Q: How can an antibody grip a site that mixes charged side chains with exposed hydrophobic ones across strands, loops and a helix? The target is an Arm DNA-binding domain-containing protein from Rhodobacterales.

Target sequence: MPVLSDAKVRALKPKEKPYKQADFDGLFLLVNPGGSKLWRCKYRWMGKEKLLSFGKYPDLSLKQARAQRDDARKLLAEPQFPSRPPWLC

Starting Fv: VH: QVQLVQSGAEVKKPGASVKVSCKASGYTSTDSDVNWVRQAPGQGLEWMGWIIPSKGYTNYAQKVQGRVTMTADTSTSTAYMDLRSLRSDDTAVYYCARKDDELWYLSSDVFSVWGQGTTVTVSS VL: DIVMTQTPLSLSVTPGQPASISCKSSQSLSVPYLVGPVYWYLQKPGQPPQLLIYEVSNRFSGVPDRFSGSGSGTDFTLKISRVEAEDVGIYYCMQALQTPPTFGQGTKVEIK

Structure prediction before any mutation:
Amino acid sequence: MPVLSDAKVRALKPKEKPYKQADFDGLFLLVNPGGSKLWRCKYRWMGKEKLLSFGKYPDLSLKQARAQRDDARKLLAEPQFPSRPPWLC
Amino acid sequence: QVQLVQSGAEVKKPGASVKVSCKASGYTSTDSDVNWVRQAPGQGLEWMGWIIPSKGYTNYAQKVQGRVTMTADTSTSTAYMDLRSLRSDDTAVYYCARKDDELWYLSSDVFSVWGQGTTVTVSS
Amino acid sequence: DIVMTQTPLSLSVTPGQPASISCKSSQSLSVPYLVGPVYWYLQKPGQPPQLLIYEVSNRFSGVPDRFSGSGSGTDFTLKISRVEAEDVGIYYCMQALQTPPTFGQGTKVEIK
Repeated sequence: MPVLSDAKVRALKPKEKPYKQADFDGLFLLVNPGGSKLWRCKYRWMGKEKLLSFGKYPDLSLKQARAQRDDARKLLAEPQFPSRPPWLC
Repeated sequence: QVQLVQSGAEVKKPGASVKVSCKASGYTSTDSDVNWVRQAPGQGLEWMGWIIPSKGYTNYAQKVQGRVTMTADTSTSTAYMDLRSLRSDDTAVYYCARKDDELWYLSSDVFSVWGQGTTVTVSS
Repeated sequence: DIVMTQTPLSLSVTPGQPASISCKSSQSLSVPYLVGPVYWYLQKPGQPPQLLIYEVSNRFSGVPDRFSGSGSGTDFTLKISRVEAEDVGIYYCMQALQTPPTFGQGTKVEIK
């Protein structure tokens, strides 16, 4: 099961190209060549891939990133998600 | 790197139709949208719509809704934009644009690759 | 539709001097958890547009570091710290928060 742990996240090292390490339910860690580790969440809308950003590790822990992913999924499920046109098109 | 190569210039009369092609020279994902953007002489950029080639899903700008059909042939890596009932104010350069597949870590809304443009002139 | 308003519409700059272009949206582009959906393009004479800045402030590959983007809410800015001859063209901001994505009117930058 490709599920992240605090130890795995801490041990990830940069490579020559950006790469990702997946958690679950769309959450992943983007590891940039410069060494930054960014929490991202992928979802699909009408066939299009969309991305959410929750911030940087270690400022945002794995537990906090999972909580923010869950919060974002609730907001995206709301029928009147503000400031956006319908993703229903 | 991916290149988008468009069909050649067209001269049309009002009431006619035009079909512009946009071929990817290189590997491209059919799940990523191809956008069409036009530019009238001396004017700014105007988005016309997108198509997701693998599903045939489309979304058209209100101004051209009912007159435009966007299609794709995934076997030839080619997207098409068909604009009907042409008017003189449809005279423009028509561009296709998309995100390069190597930018998997970015939103699909990034137009990082543009075709060279196709000039369509509508005159009586 | 979200309207993107650019100022100035035309800018004549002495080589080596800074330039600044403003882009204002008709409504806030800030949404929880979404990266800022503002992009900047340069259209050089006789060429298609090319991407300069994505997601408000990130330079695209190959774009010189004299270009920088910033902003939030309704106010976004592109700055060129030292304008060079190759920077001539028309600059467009674009929002992609809502369909349809919309462009500013363009800012023509030329050298004195």

A: It has to complement both kinds of chemistry. All structures and binding outcomes here are computed, not measured. Numbering is sequential along each chain. Antibody residues are marked HC (heavy) or LC (light), and unmarked residues are the target's.

Q: The first candidate is HC T30D/Y57N/L106I. HC Thr30 has no stable contact, HC Tyr57 grazes Met46 and Gly47, and HC Leu106 grazes Leu51. What happens?

A: It is predicted to bind better and becomes the working design. HC Asp30 stays free, HC Asn57 brushes Met46, and HC Ile106 brushes Leu51. HC Lys55 now lies near the like-charged Arg44. These contacts don't explain the gain.

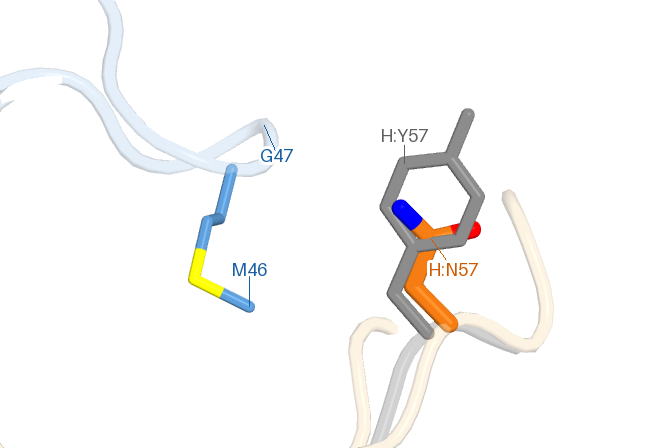
HC Y57N beside Met46 and Gly47, with the old side chain gray, the new one orange and target residues blue. Each close-up shows one of several predicted models, with close polar atoms joined by dashes; the text goes by what most predictions agree on, which may be fewer bonds.

Q: What about HC Y105T with LC P32L/E55A? HC Tyr105 rests on Pro18 and Leu30, LC Pro32 rests on Leu75, and LC Glu55 skims Arg40.

A: Predicted binding is worse. HC Thr105 keeps both partners, the LC Leu32 backbone hydrogen-bonds to Trp87, and LC Ala55 loses touch. Removing the aromatic ring or the Leu75 contact may be responsible.

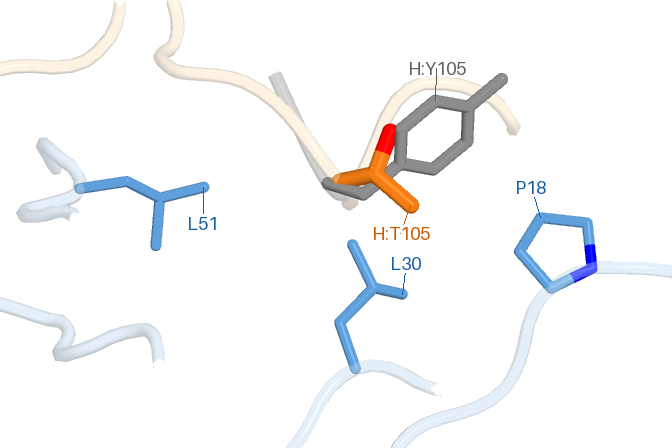
HC Y105T with Pro18, Leu30 and Leu51.

Q: And HC D33N/W50Q/I52F/K55R? HC Asp33 forms a salt bridge with Lys48, HC Trp50 lies against Met46 and Lys48, HC Ile52 meets Gly47, and HC Lys55 is near Arg44.

A: This one is predicted to bind worse. The pose shifts, HC Asn33 and HC Phe52 disengage, HC Gln50 hardly reaches Lys48, and HC Arg55 still faces a like charge. Lys48 probably benefits from an acid at its tip and a ring along its hydrocarbon stem.

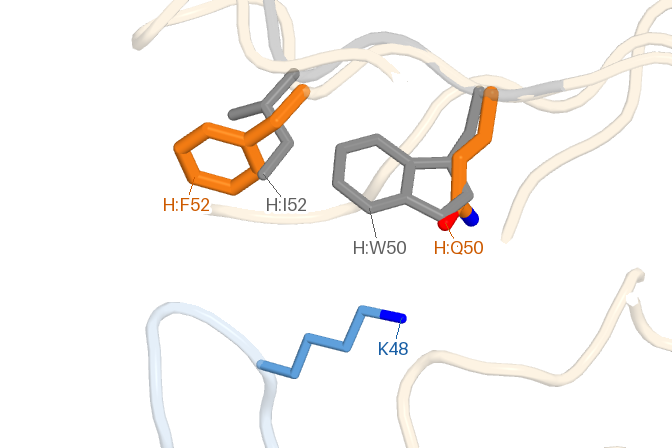
HC W50Q/I52F near Lys48, with the old binder overlaid on the new pose.

Q: Next is HC D33N/I52R/N57S with LC Y33M. The HC residues touch Lys48, Gly47 and, faintly, Met46. LC Tyr33 nestles among Leu52, Phe54, Gln68, Asp71 and Ala72, hydrogen-bonding to Asp71 and, backbone to backbone, to Ser53.

A: It is predicted to bind far worse, in a shifted pose. LC Met33 retains only Gln68 and Ala72, HC Asn33 and HC Ser57 lose contact, and HC Arg52 brings positive charge near Lys48. Two anchoring regions seem to suffer at once.

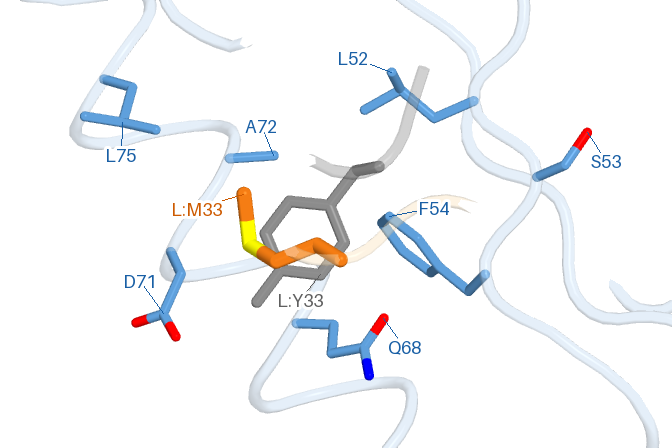
LC Y33M among Leu52, Phe54, Gln68, Asp71 and Ala72.

Q: How does HC S32Y with LC P32K/T99P/P101Y fare? LC Pro32 touches Leu75, LC Thr99 grazes Trp45, and the other two have no lasting contact.

A: It is predicted to bind better and replaces the working design. LC Lys32 forms a salt bridge with Asp71 and leans on Trp87, LC Pro99 sits against Trp45, LC Tyr101 hydrogen-bonds to Lys48, and HC Tyr32 brushes Glu49. The added polar pairing and tryptophan packing plausibly help, though no mutation can be credited alone.

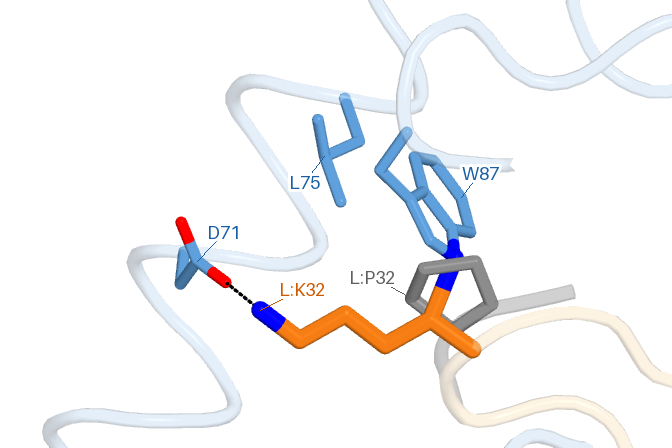
LC P32K with Asp71, Leu75 and Trp87.

Q: HC L103N/V110A with LC V38F changes three residues that lack stable target contacts. What follows?

A: Predicted binding is about the same, so the working design stays. The replacements also remain free. Elsewhere LC Val35 gains Leu51 while LC Leu34 loses Tyr43 and Leu52, perhaps an even trade.

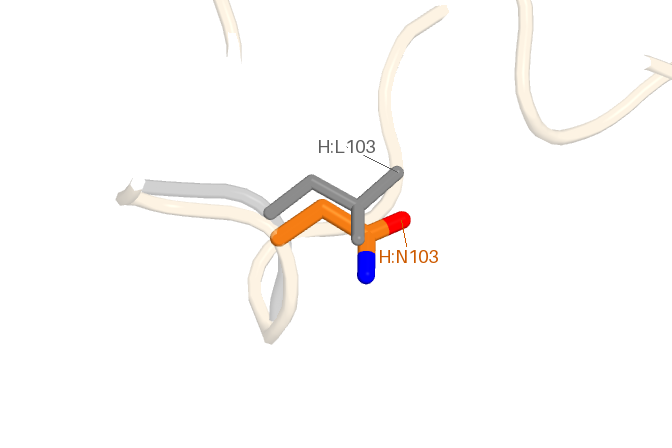
HC L103N, with no target residue close enough to draw.

Q: And HC V34I/K99L with LC A96G? Only LC Ala96 reaches the target, skimming Lys50.

A: The prediction is far worse binding. LC Gly96 still skims Lys50 and neither HC replacement makes contact, but the pose shifts and HC Trp104 leaves Pro18, Tyr19 and Leu30. The mutations may disturb support for the third HC loop.

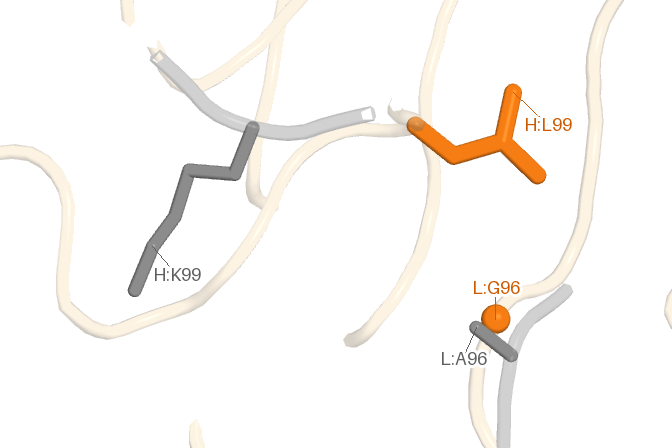
LC A96G and HC K99L, with no target residue in drawing range.

Q: What of HC Y32R/W50M with LC K32Y? HC Tyr32 brushes Glu49, HC Trp50 covers Met46 and Lys48, and LC Lys32 engages Asp71 and Trp87.

A: That candidate is predicted to bind far worse. HC Arg32 gains a salt bridge to Glu49, but HC Met50 keeps only Lys48 and LC Tyr32 merely grazes Trp87. The new bridge apparently cannot offset losing the Asp71 bridge and the packing.

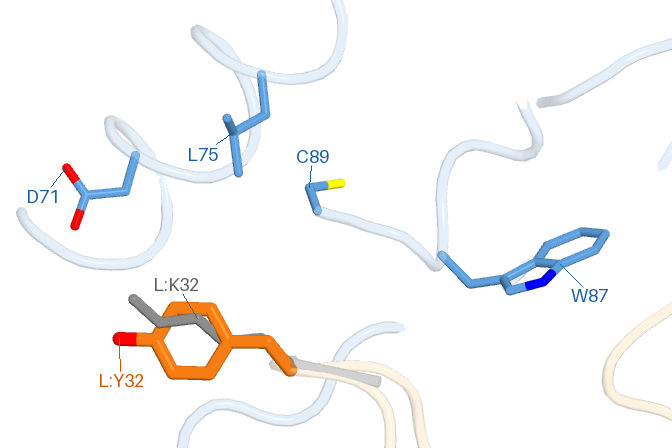
LC K32Y with Asp71, Leu75, Trp87 and Cys89.

Q: Suppose HC V34I/K99L comes with LC P37T. None of the original three holds a target contact.

A: Predicted binding is again far worse. The replacements stay free, yet HC Trp104 loses Pro18 and Tyr19, and HC Asp31 approaches the like-charged Glu49. This points to an indirect effect of the shared HC pair.

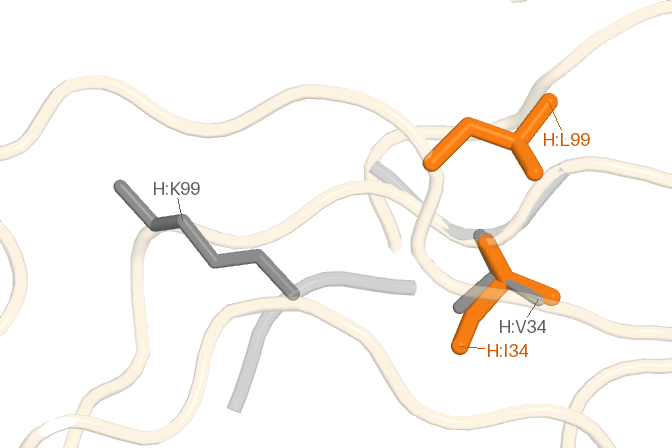
HC V34I/K99L, with the old binder overlaid on the new pose and no target residue in range.

Q: Then HC V110A/S112T with LC A96G? The HC residues have no stable contacts, and LC Ala96 skims Lys50.

A: Binding is predicted to be essentially unchanged, and the working design stands. The LC Gly96 backbone hydrogen-bonds to Lys50, while the HC replacements stay free. Glycine seems tolerable here.

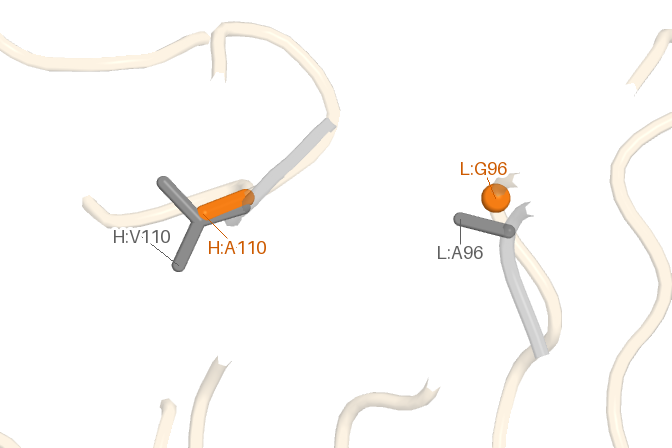
LC A96G and HC V110A, with no target residue near enough to show.

Q: How about HC K99L with LC P37T/V38L/A96G? Again the only contact is LC Ala96 grazing Lys50.

A: It is predicted to bind worse. LC Gly96 bonds to Lys50 through its backbone, the other replacements make no contact, and LC Leu34 loses Tyr43 and Leu52. Every candidate with HC K99L falls behind, suggesting a structural role for that lysine, although it never changes alone.

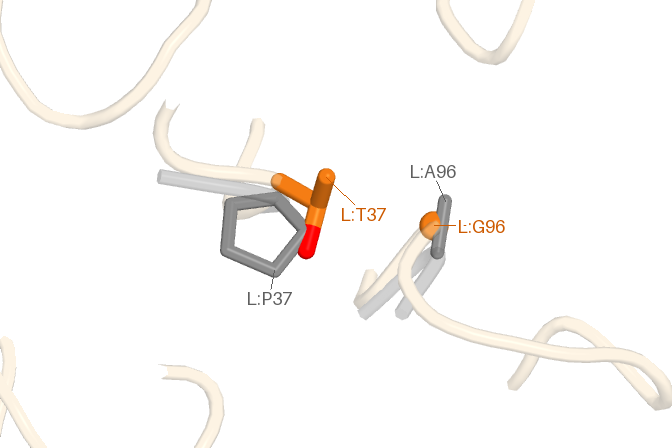
LC P37T/A96G, with no target residue in drawing range.

Q: In HC N57T/I106T/D109T, the original asparagine now hydrogen-bonds to the Met46 backbone, the isoleucine brushes Leu51, and the aspartate bridges Lys48 and Lys50. What is the result?

A: Worse binding is predicted. HC Thr57 lets go, HC Thr106 still brushes Leu51, and HC Thr109 scarcely reaches Lys48. A neutral hydroxyl is probably a poor substitute for a carboxylate between two lysines.

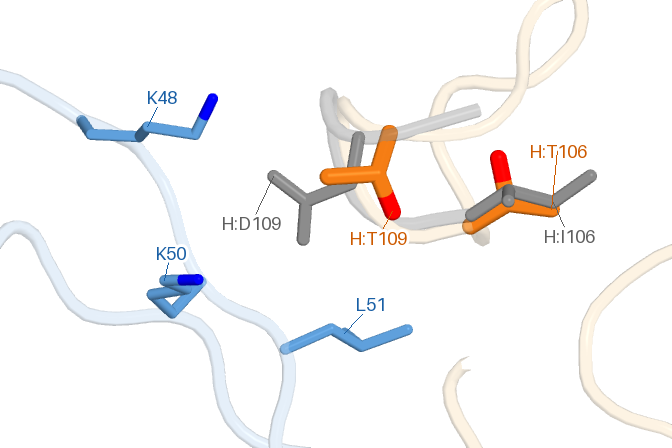
HC I106T/D109T with Lys48, Lys50 and Leu51.

Q: Consider HC Y105F/S108E/D109N with LC E55Q. HC Tyr105 touches Pro18 and Leu30, and its backbone bonds to Arg40. HC Ser108 bonds to the Glu49 backbone, HC Asp109 pairs with both lysines, and LC Glu55 skims Arg40.

A: This is predicted to bind far worse. HC Phe105 keeps its packing but loses Arg40, and LC Gln55 loses contact. HC Glu108 only grazes Lys50, and HC Asn109 just hydrogen-bonds to Lys48. Moving the acid one position along apparently fails to replace the salt bridges.

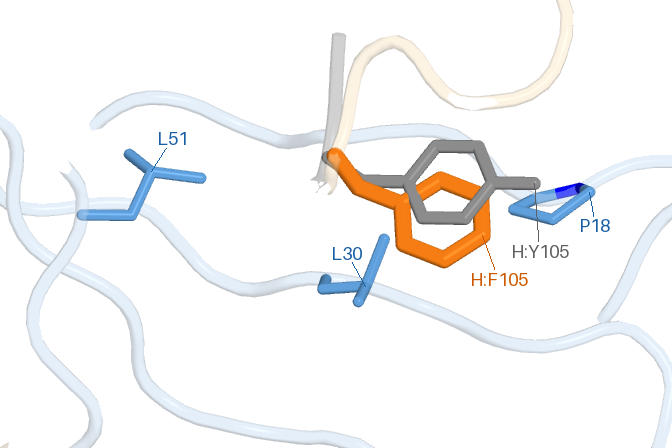
HC Y105F with Pro18, Leu30 and Leu51.

Q: And HC D31E/D33F/K55R/Y105F? HC Asp31 and HC Lys55 lie near Arg44, HC Asp33 pairs with Lys48, and HC Tyr105 meets Pro18, Leu30 and Arg40.

A: Its predicted binding is worse. HC Glu31 forms a salt bridge with Arg44, which HC Arg55 still neighbors. HC Phe33 touches Lys48 without pairing its charge, and HC Phe105 again loses the Arg40 bond. Those polar losses may outweigh the gain.

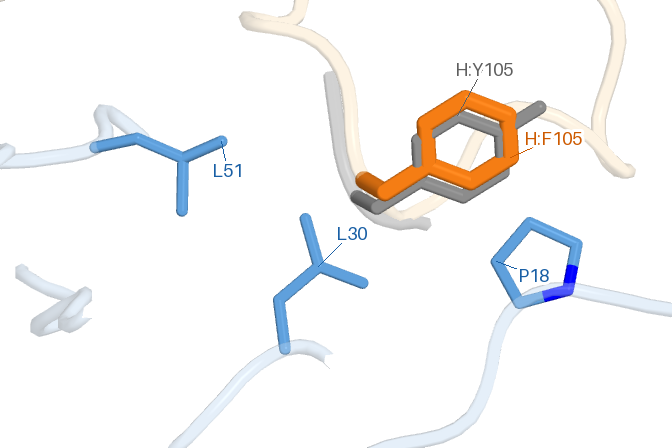
HC Y105F in this candidate, beside Pro18, Leu30 and Leu51.

Q: What about HC D33E with LC Y33L/L34V/Y101W? HC Asp33 and LC Tyr101 engage Lys48, LC Tyr33 spans the Phe54 strand and Asp71 helix, and LC Leu34 touches Tyr43 and Leu52.

A: It is predicted to bind far worse. HC Glu33 preserves the salt bridge, but LC Leu33 keeps only Ser53 and Phe54. LC Val34 turns to Trp87, and LC Trp101 trades Lys48 for Trp45. Like methionine, leucine seems unable to span strand and helix as tyrosine does, though the other mutations may contribute.

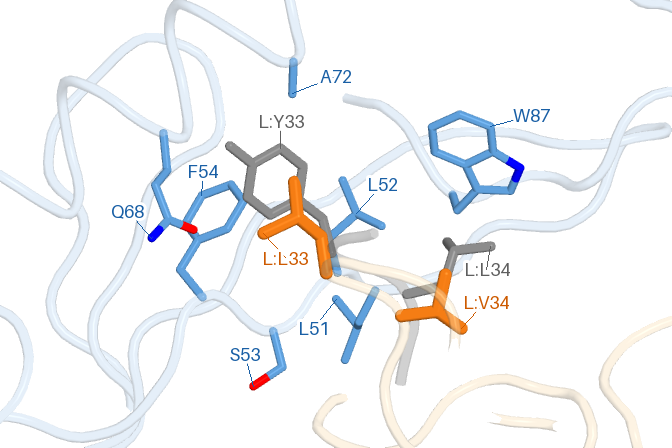
LC Y33L/L34V with Leu52, Ser53, Phe54, Gln68, Ala72 and Trp87.

Q: Which design comes out best overall?

A: The fifth candidate, which carries HC T30D/S32Y/Y57N/L106I and LC P32K/T99P/P101Y. It is predicted to bind better than the start, with moderate confidence in the modelled interface.

Final Fv: VH: QVQLVQSGAEVKKPGASVKVSCKASGYTSDDYDVNWVRQAPGQGLEWMGWIIPSKGNTNYAQKVQGRVTMTADTSTSTAYMDLRSLRSDDTAVYYCARKDDELWYISSDVFSVWGQGTTVTVSS VL: DIVMTQTPLSLSVTPGQPASISCKSSQSLSVKYLVGPVYWYLQKPGQPPQLLIYEVSNRFSGVPDRFSGSGSGTDFTLKISRVEAEDVGIYYCMQALQPPYTFGQGTKVEIK

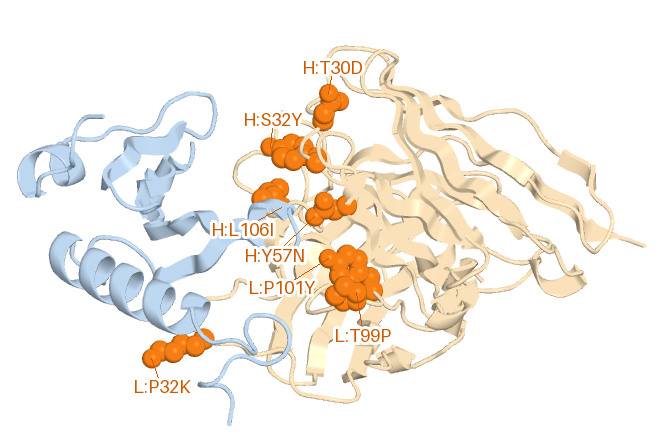
The final complex, with the target pale blue, the binder pale orange and side chains that differ from the start as orange spheres.

Q: So what does this target want?

A: The predictions favor acids at HC 33 and HC 109 for Lys48, the latter also serving Lys50, with HC Trp50 and HC Ile52 packed alongside. They favor aromatics at HC 104 and HC 105 over Pro18 and Leu30, and LC Tyr33 between strand and helix. LC Lys32 at Asp71, LC Pro99 at Trp45 and LC Tyr101 at Lys48 are favored as a group.

They disfavor candidates that neutralize those acids, remove the rings at HC 50 or LC 33, or put leucine at HC 99, even though that position has no stable target contact. Because the mutations come in groups, each preference remains an inference.